# Designing a minibinder against a cAMP-binding protein

The target is a cAMP-binding protein from Rhodospirillales.

Target sequence: MKGTNTMTTSDSADAAPGEYSVEGRRTVPRGDLLFKEGDAADCAYIVEEGLLEISRAWNGADVIIGTAGPNEMVGEMALIDKAPRSATARAIRDTTLLVVPFEQFEWMLEDTNPVVRRLLERFVAIIRNVNDTNLRLTLGIR

Starting binder: DKVTKKELKEIKDFLKDLLKELGQDPKEVKDELDNIGEAGNENLQALLKQARVYEKAKKAGLGKAMKVLINIVKFIISSLTLVIYKRGKRKQ

Here is the predicted structure of the unmutated complex.
């Protein structure tokens, strides 16, 4: 494993491998995945153009739990609890996204008052749990 | 311009009510709620705004409470990422 945390913040000429910034954009063609449920997460995204469909697998089928369009953020909860992606995001239109790197966000979260950090962690946990319950109710599973 | 002590109580009461609606025990975040005044003015203003939105739709059910909580999380995270934007853009 390389010690990438020793040099990444000082290099302004060229981006280091795996570095993400607000200037970074990612394009996901219609039909392609942005990320899949269970994937390790190292960034979140802000939709610039397009539309993402958010789904979870349940009994071998994908159940749609929401969408994300322009100016909406996806994958942001992983920035807080560092858990794997809790859902699959798939482009249902050609989609352009701004990448919000985990490393940059960790810096800012570290500087944030611990009360805010702990509340965010609790809030994300609640959102993940209630979404699972809503899926069960939607499918008629107890 | 700064959130008052009365408004801090409004925020605390709002968060307790929101968590209860979502089936959570507010005592599990008592320390955080007691120290909510340390969250910074921008976050406190956002929480106050959401408190007033929630009060207008009070008891609108689980779906509304969840939407409000998601909005709070997205706002706080977006505020942090907005600093990144300003560094990269210098101002639109």

Every structure here is computed, and every verdict on binding is a prediction from a modelled interface, not a measurement.

## The binder's first and fourth helices

We begin with tryptophan in place of the binder's Leu22 and glutamine in place of its Ile84. The leucine rests on the target's Ile126, the isoleucine on its Gln104 and Met108. Against the starting design, our incumbent, the pair is predicted to be damaging. Tryptophan adds target Val130, but glutamine loses Gln104, and binder Leu80 leaves Met108. Thinner packing there may be the cost, though either mutation could be responsible.

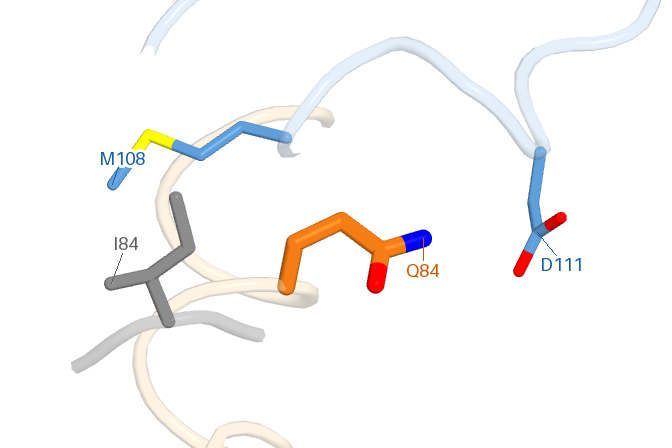
Glutamine in place of Ile84 near target Met108 and Asp111, with the old side chain gray, the new one orange and target residues blue. Each close-up shows one of several predicted models, with close polar atoms joined by dashes; the discussion ignores those that don't recur across predictions.

Now take phenylalanine in place of Leu19, a first-helix residue that grazes the target's Phe123 and Ile126. This is predicted to be neutral, so we keep the incumbent. The ring settles against both residues, but fuller contact here apparently adds little.

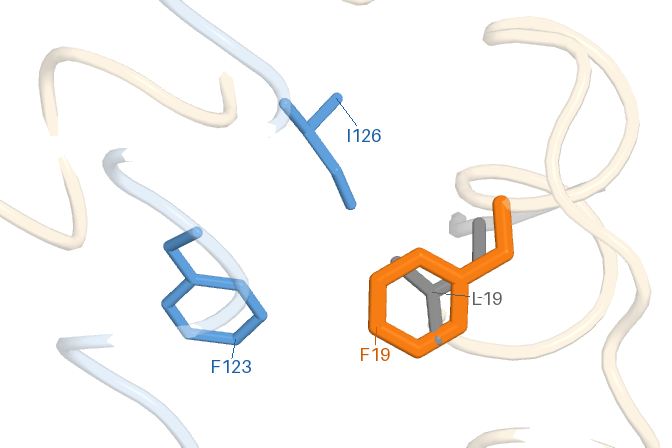
Phenylalanine in place of Leu19, with target Phe123 and Ile126.

What about glutamate in place of Leu22, with threonine in place of Ile72? The originals lie against target Ile126 and Phe123, respectively. The variant is expected to hurt. The binder shifts, glutamate only brushes Ile126, and threonine finds no lasting partner. Polar side chains probably make a poor cover for this greasy patch.

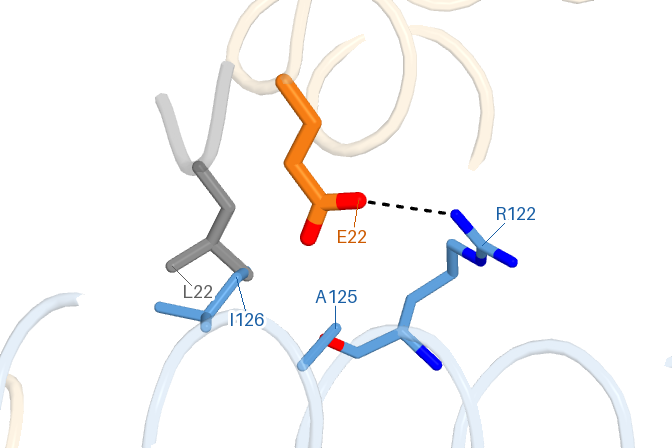
Glutamate in place of Leu22, near target Arg122, Ala125 and Ile126.

On the fourth helix we have phenylalanine in place of Ile77, which nestles among the target's Met73, Glu76, Ile80 and Phe105. The mutation is predicted to be tolerated, but is not carried forward. The ring trades Glu76 for target Leu120 and keeps the rest, suggesting room for another nonpolar shape.

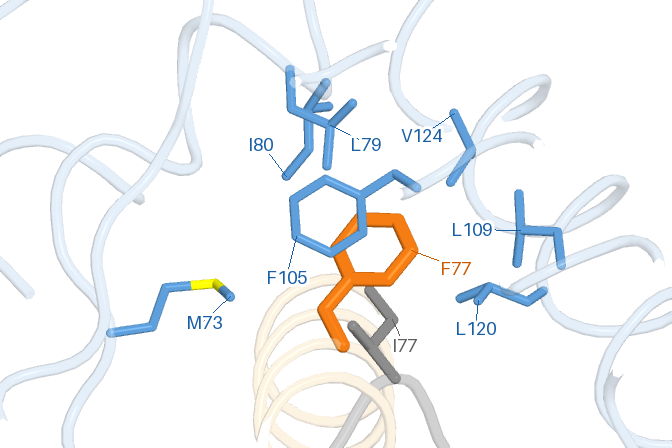
Phenylalanine in place of Ile77, among target Met73, Ile80, Phe105 and Leu120.

## Polar contacts and their neighbours

Next comes tryptophan in place of Glu28, with aspartate in place of Ile84. The glutamate forms a salt bridge to target Arg122, while the isoleucine touches target Gln104 and Met108. The prediction is neutral, and the incumbent stays. In a shifted pose, tryptophan lies on target Leu119 and Arg122, and aspartate retains Met108. Binder Glu32 now bridges to Arg122, which may make up for the lost charge pair.

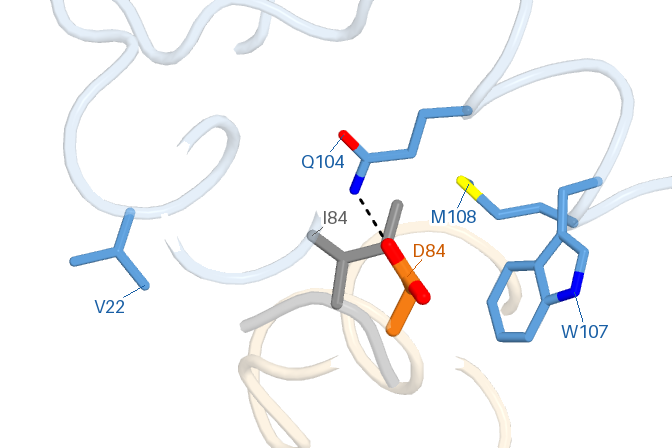
Aspartate in place of Ile84, with target Gln104, Trp107 and Met108.

Consider arginine in place of Lys74 and serine in place of Thr81. The lysine hydrogen-bonds to the backbone of target Met73, and the threonine sits against target Val100. This pair is predicted to be advantageous and becomes the incumbent. Arginine bonds to the backbone of target Thr67, serine fits against target Ile46 and Met73, and binder Arg87 meets target Trp107. Arginine's reach or serine's smaller size could be the reason; we cannot separate them.

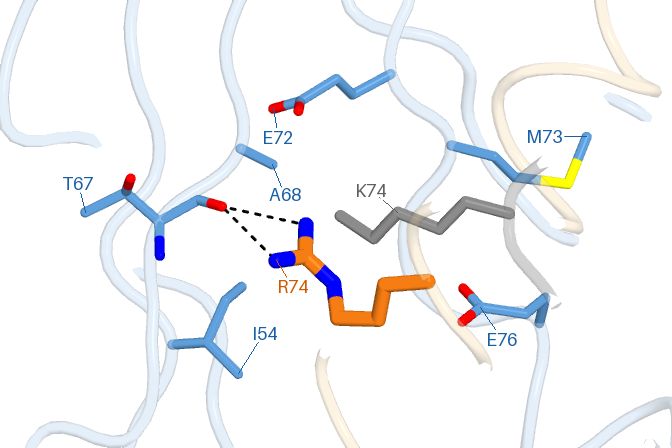
Arginine in place of Lys74, with target Thr67, Glu72, Met73 and Glu76.

On that background we try glutamine in place of Glu32 and serine in place of Lys64. The glutamate lies against target Arg118 and Leu119, pairing with the arginine's charge, while the lysine skims target Thr138. Together the mutations are predicted to be deleterious. Glutamine touches target Val115, Arg118 and Leu119 but cannot form a salt bridge, and serine has no stable contact. The missing charge is a plausible cause.

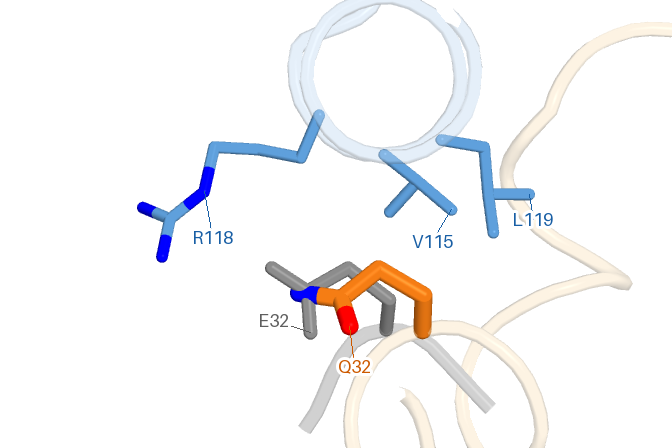
Glutamine in place of Glu32, with target Val115, Arg118 and Leu119.

A turn further along the second helix comes lysine in place of Ile36, which lightly touches target Val115 and Leu119. This is expected to hurt badly. No reliable bound arrangement emerges, so we have no new contacts to read. Perhaps a charge is unwelcome beside these nonpolar residues, or the isoleucine supports the binder's own fold.

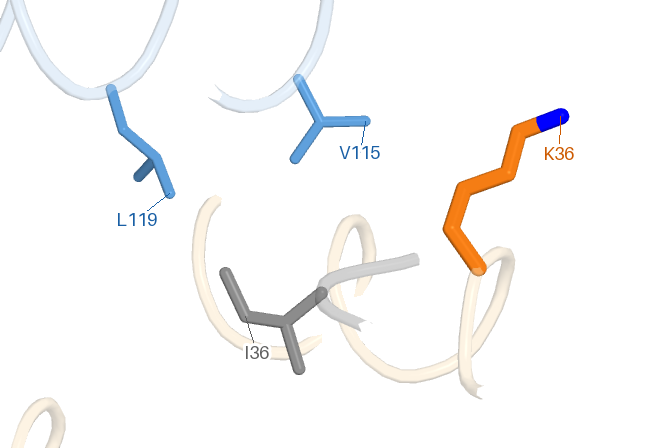
Lysine in place of Ile36, overlaid on the incumbent's pose beside target Val115 and Leu119.

Suppose we put tyrosine in place of Glu32, the partner of target Arg118 and Leu119, and change nothing else. The mutation is predicted to be damaging. The ring lies on target Leu119 and Arg122, the Arg118 bridge disappears, and binder Glu28 and Val29 both lose Arg122. Aromatic packing seems a poor exchange for those charge pairs.

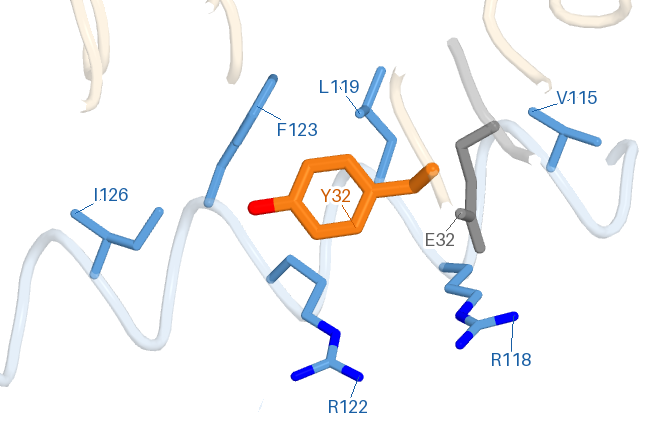
Tyrosine in place of Glu32, with target Arg118, Leu119 and Arg122.

## Around the target's Phe123, and the binder's tail

Here is phenylalanine in place of Leu15, which just reaches target Phe123. It is predicted to be deleterious. The new ring does lie against Phe123, but binder Met66 loses target Thr138, and binder Arg87 loses target Trp107. Extra bulk may improve one spot while unsettling others.

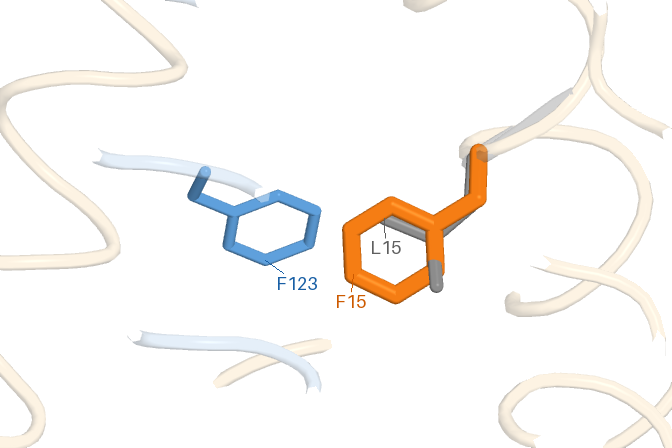
Phenylalanine in place of Leu15, beside target Phe123.

The next variant has glutamine in place of Glu32 and tyrosine in place of Val73. The glutamate bridges to target Arg118, and the valine contacts target Leu120 and Phe123. We can expect this combination to hurt. Tyrosine hydrogen-bonds to target Glu76 and spreads over the nearby nonpolar surface, but the binder moves. Glutamine ends up at target Asn113 and Pro114, and the bridges to Arg118 and Arg122 are gone. Those losses probably outweigh the added packing.

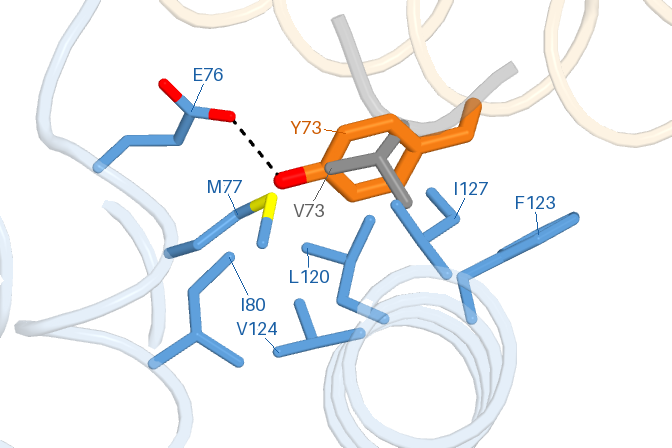
Tyrosine in place of Val73, among target Glu76, Ile80, Leu120 and Phe123.

At the binder's tail we have methionine in place of Gln92, which has no persistent contact with the target. The change is predicted to be neutral and is not kept. Methionine finds no partner either, presumably because this position lies outside the interface.

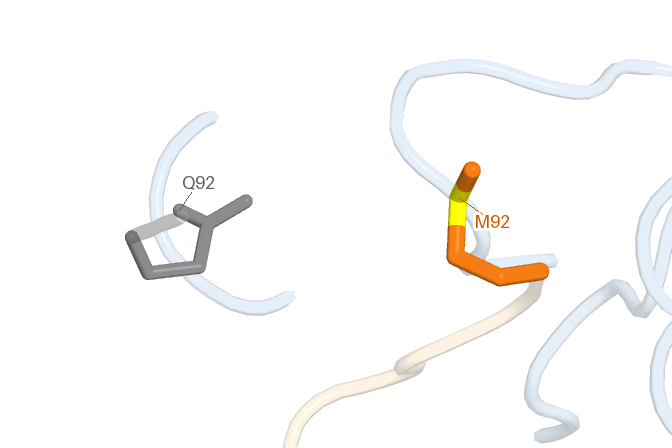
Methionine in place of Gln92, with no target residue close enough to draw.

Now put leucine in place of both Glu32 and Glu38. The former engages target Arg118 and Leu119; the latter makes a backbone hydrogen bond with target Asn113. The predicted effect is damaging. The pose changes, with Leu38 keeping that bond and adding target Val115, while Leu32 rests on target Leu119 and Arg122. Every replacement of Glu32 has lost the Arg118 bridge, which suggests that its charge matters.

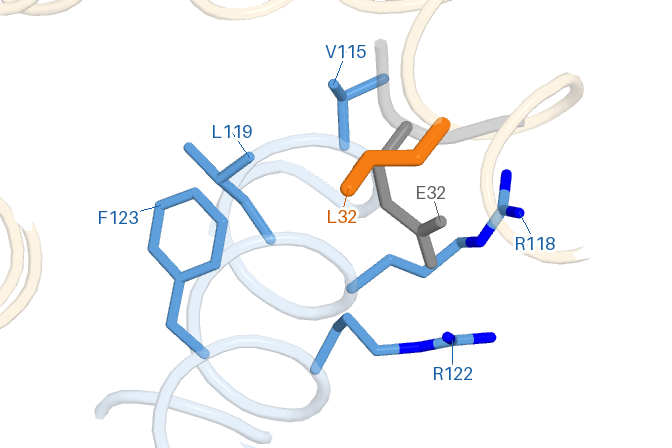
Leucine in place of Glu32, with target Arg118, Leu119 and Arg122.

## The fourth helix and the loop before it

Take alanine in place of Lys67 and tyrosine in place of Ile77. The lysine has no regular target partner, whereas the isoleucine sits among target Met73, Glu76, Ile80, Phe105 and Leu120. This variant is expected to hurt. Alanine stays out of contact, and tyrosine meets target Ile80, Leu120 and Val124 in an altered pose that takes binder Leu69 off target Phe123. Since phenylalanine is tolerated here in the starting design, the hydroxyl is a suspect, although the alanine may contribute.

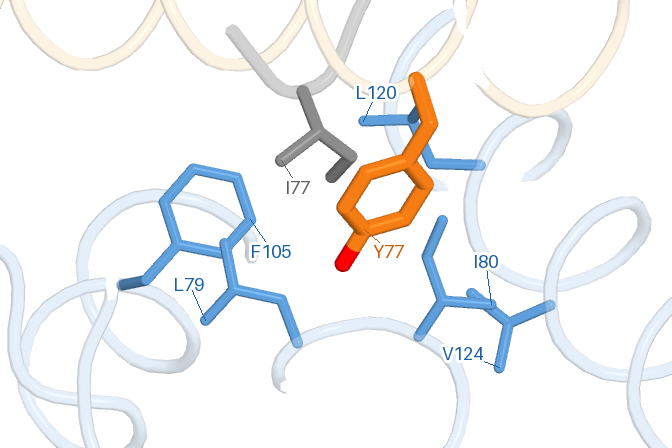
Tyrosine in place of Ile77, with target Ile80, Phe105, Leu120 and Val124.

How about phenylalanine in place of Leu80, with serine in place of Gln92? The leucine leans on target Met108 and Thr112, and the glutamine is free of the target. The pair is predicted to be tolerated, leaving the incumbent unchanged. Serine remains unengaged, while the ring contacts target Phe105, Met108 and Leu109, a surface that appears to accept a larger hydrophobic group.

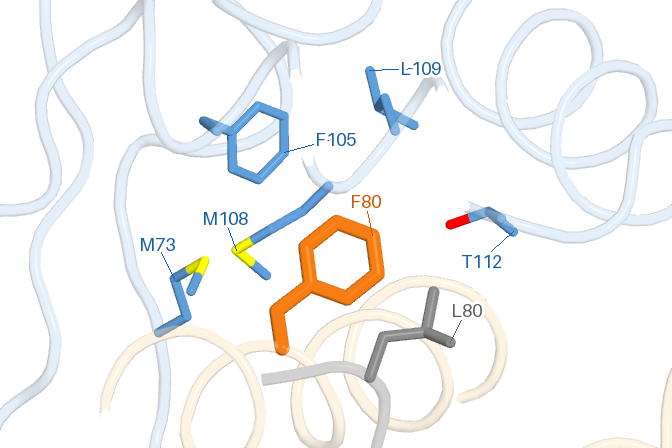
Phenylalanine in place of Leu80, with target Phe105, Met108, Leu109 and Thr112.

Then we have glutamine in place of Glu28, which bridges to target Arg122, and valine in place of Leu80, which touches target Met108 and Thr112. A deleterious effect is predicted. Glutamine only skims target Arg122 and Ile126, and valine keeps just Met108. Binder Glu32 again picks up Arg122, as in the neutral variant lacking Glu28, so the shorter valine may be at fault. Still, glutamine also lacks that variant's tryptophan packing.

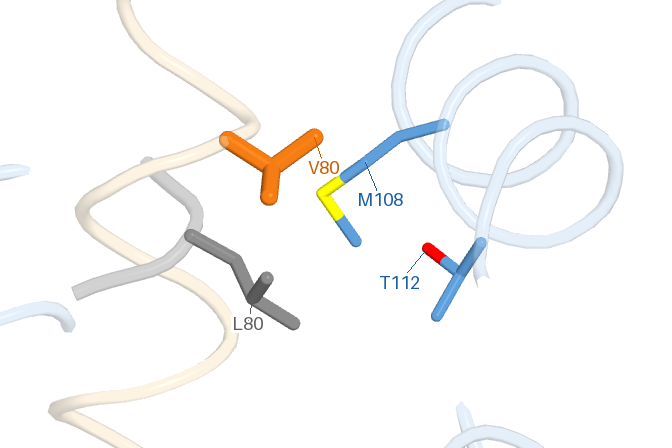
Valine in place of Leu80, with target Met108 and Thr112.

In the loop before the fourth helix, consider lysine in place of Leu62, which rests against target Thr138. This is predicted to be strongly beneficial, and it becomes the incumbent. The lysine itself holds no steady contact. Instead the binder repositions, bringing its Leu15, Leu18 and Leu19 onto target Phe123, while its Leu69 leaves target Phe123 and Ile126. A water-loving residue in this loop may favor the new arrangement, but the contacts alone do not explain so large a gain.

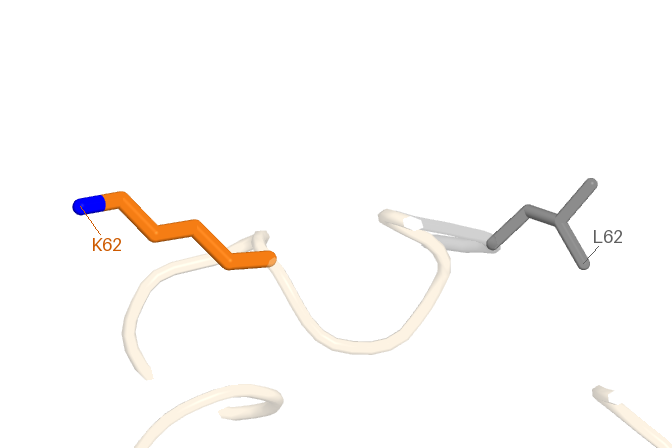
Lysine in place of Leu62, with no target residue near enough to show.

## What this target wants

The best design overall carries lysine in place of Leu62, arginine in place of Lys74 and serine in place of Thr81. It is predicted to bind far better than the start, with a confidently modelled interface.

Its sequence: DKVTKKELKEIKDFLKDLLKELGQDPKEVKDELDNIGEAGNENLQALLKQARVYEKAKKAGKGKAMKVLINIVRFIISSLSLVIYKRGKRKQ

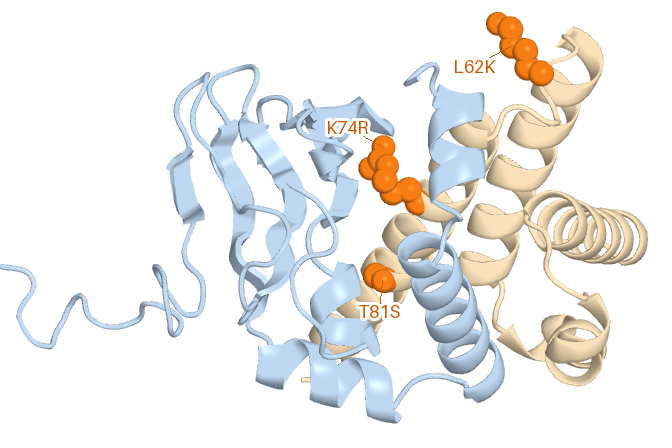
The whole final complex, with the target pale blue, the binder pale orange and the side chains that differ from the start as orange spheres.

The predictions favor a hydrophobic cover for the target's Phe123, Ile126 and Ile127, supplied by binder leucines 15, 18, 19 and 22 along with Ile70, Val73 and Ile76. The binder's Ile77, Leu80, Ile84 and Tyr85 extend it across the surface around target Leu120 and Met108. Phenylalanine is tolerated at binder positions 77 and 80 in earlier designs, but brings no advantage.

Around that core, they favor acidic side chains facing the target's arginines, above all binder Glu32 opposite Arg118, with Glu28 opposite Arg122 seemingly more replaceable. They also favor binder Arg74 and Ser81 as a pair, and lysine over leucine at loop position 62.

They argue against lysine at binder position 36, phenylalanine at 15 and giving up the charge at 32. More tentatively, because these come from paired mutations, they discourage polar residues at 22 and 72, tryptophan at 22, tyrosine at 73 or 77, and a shorter side chain at 80.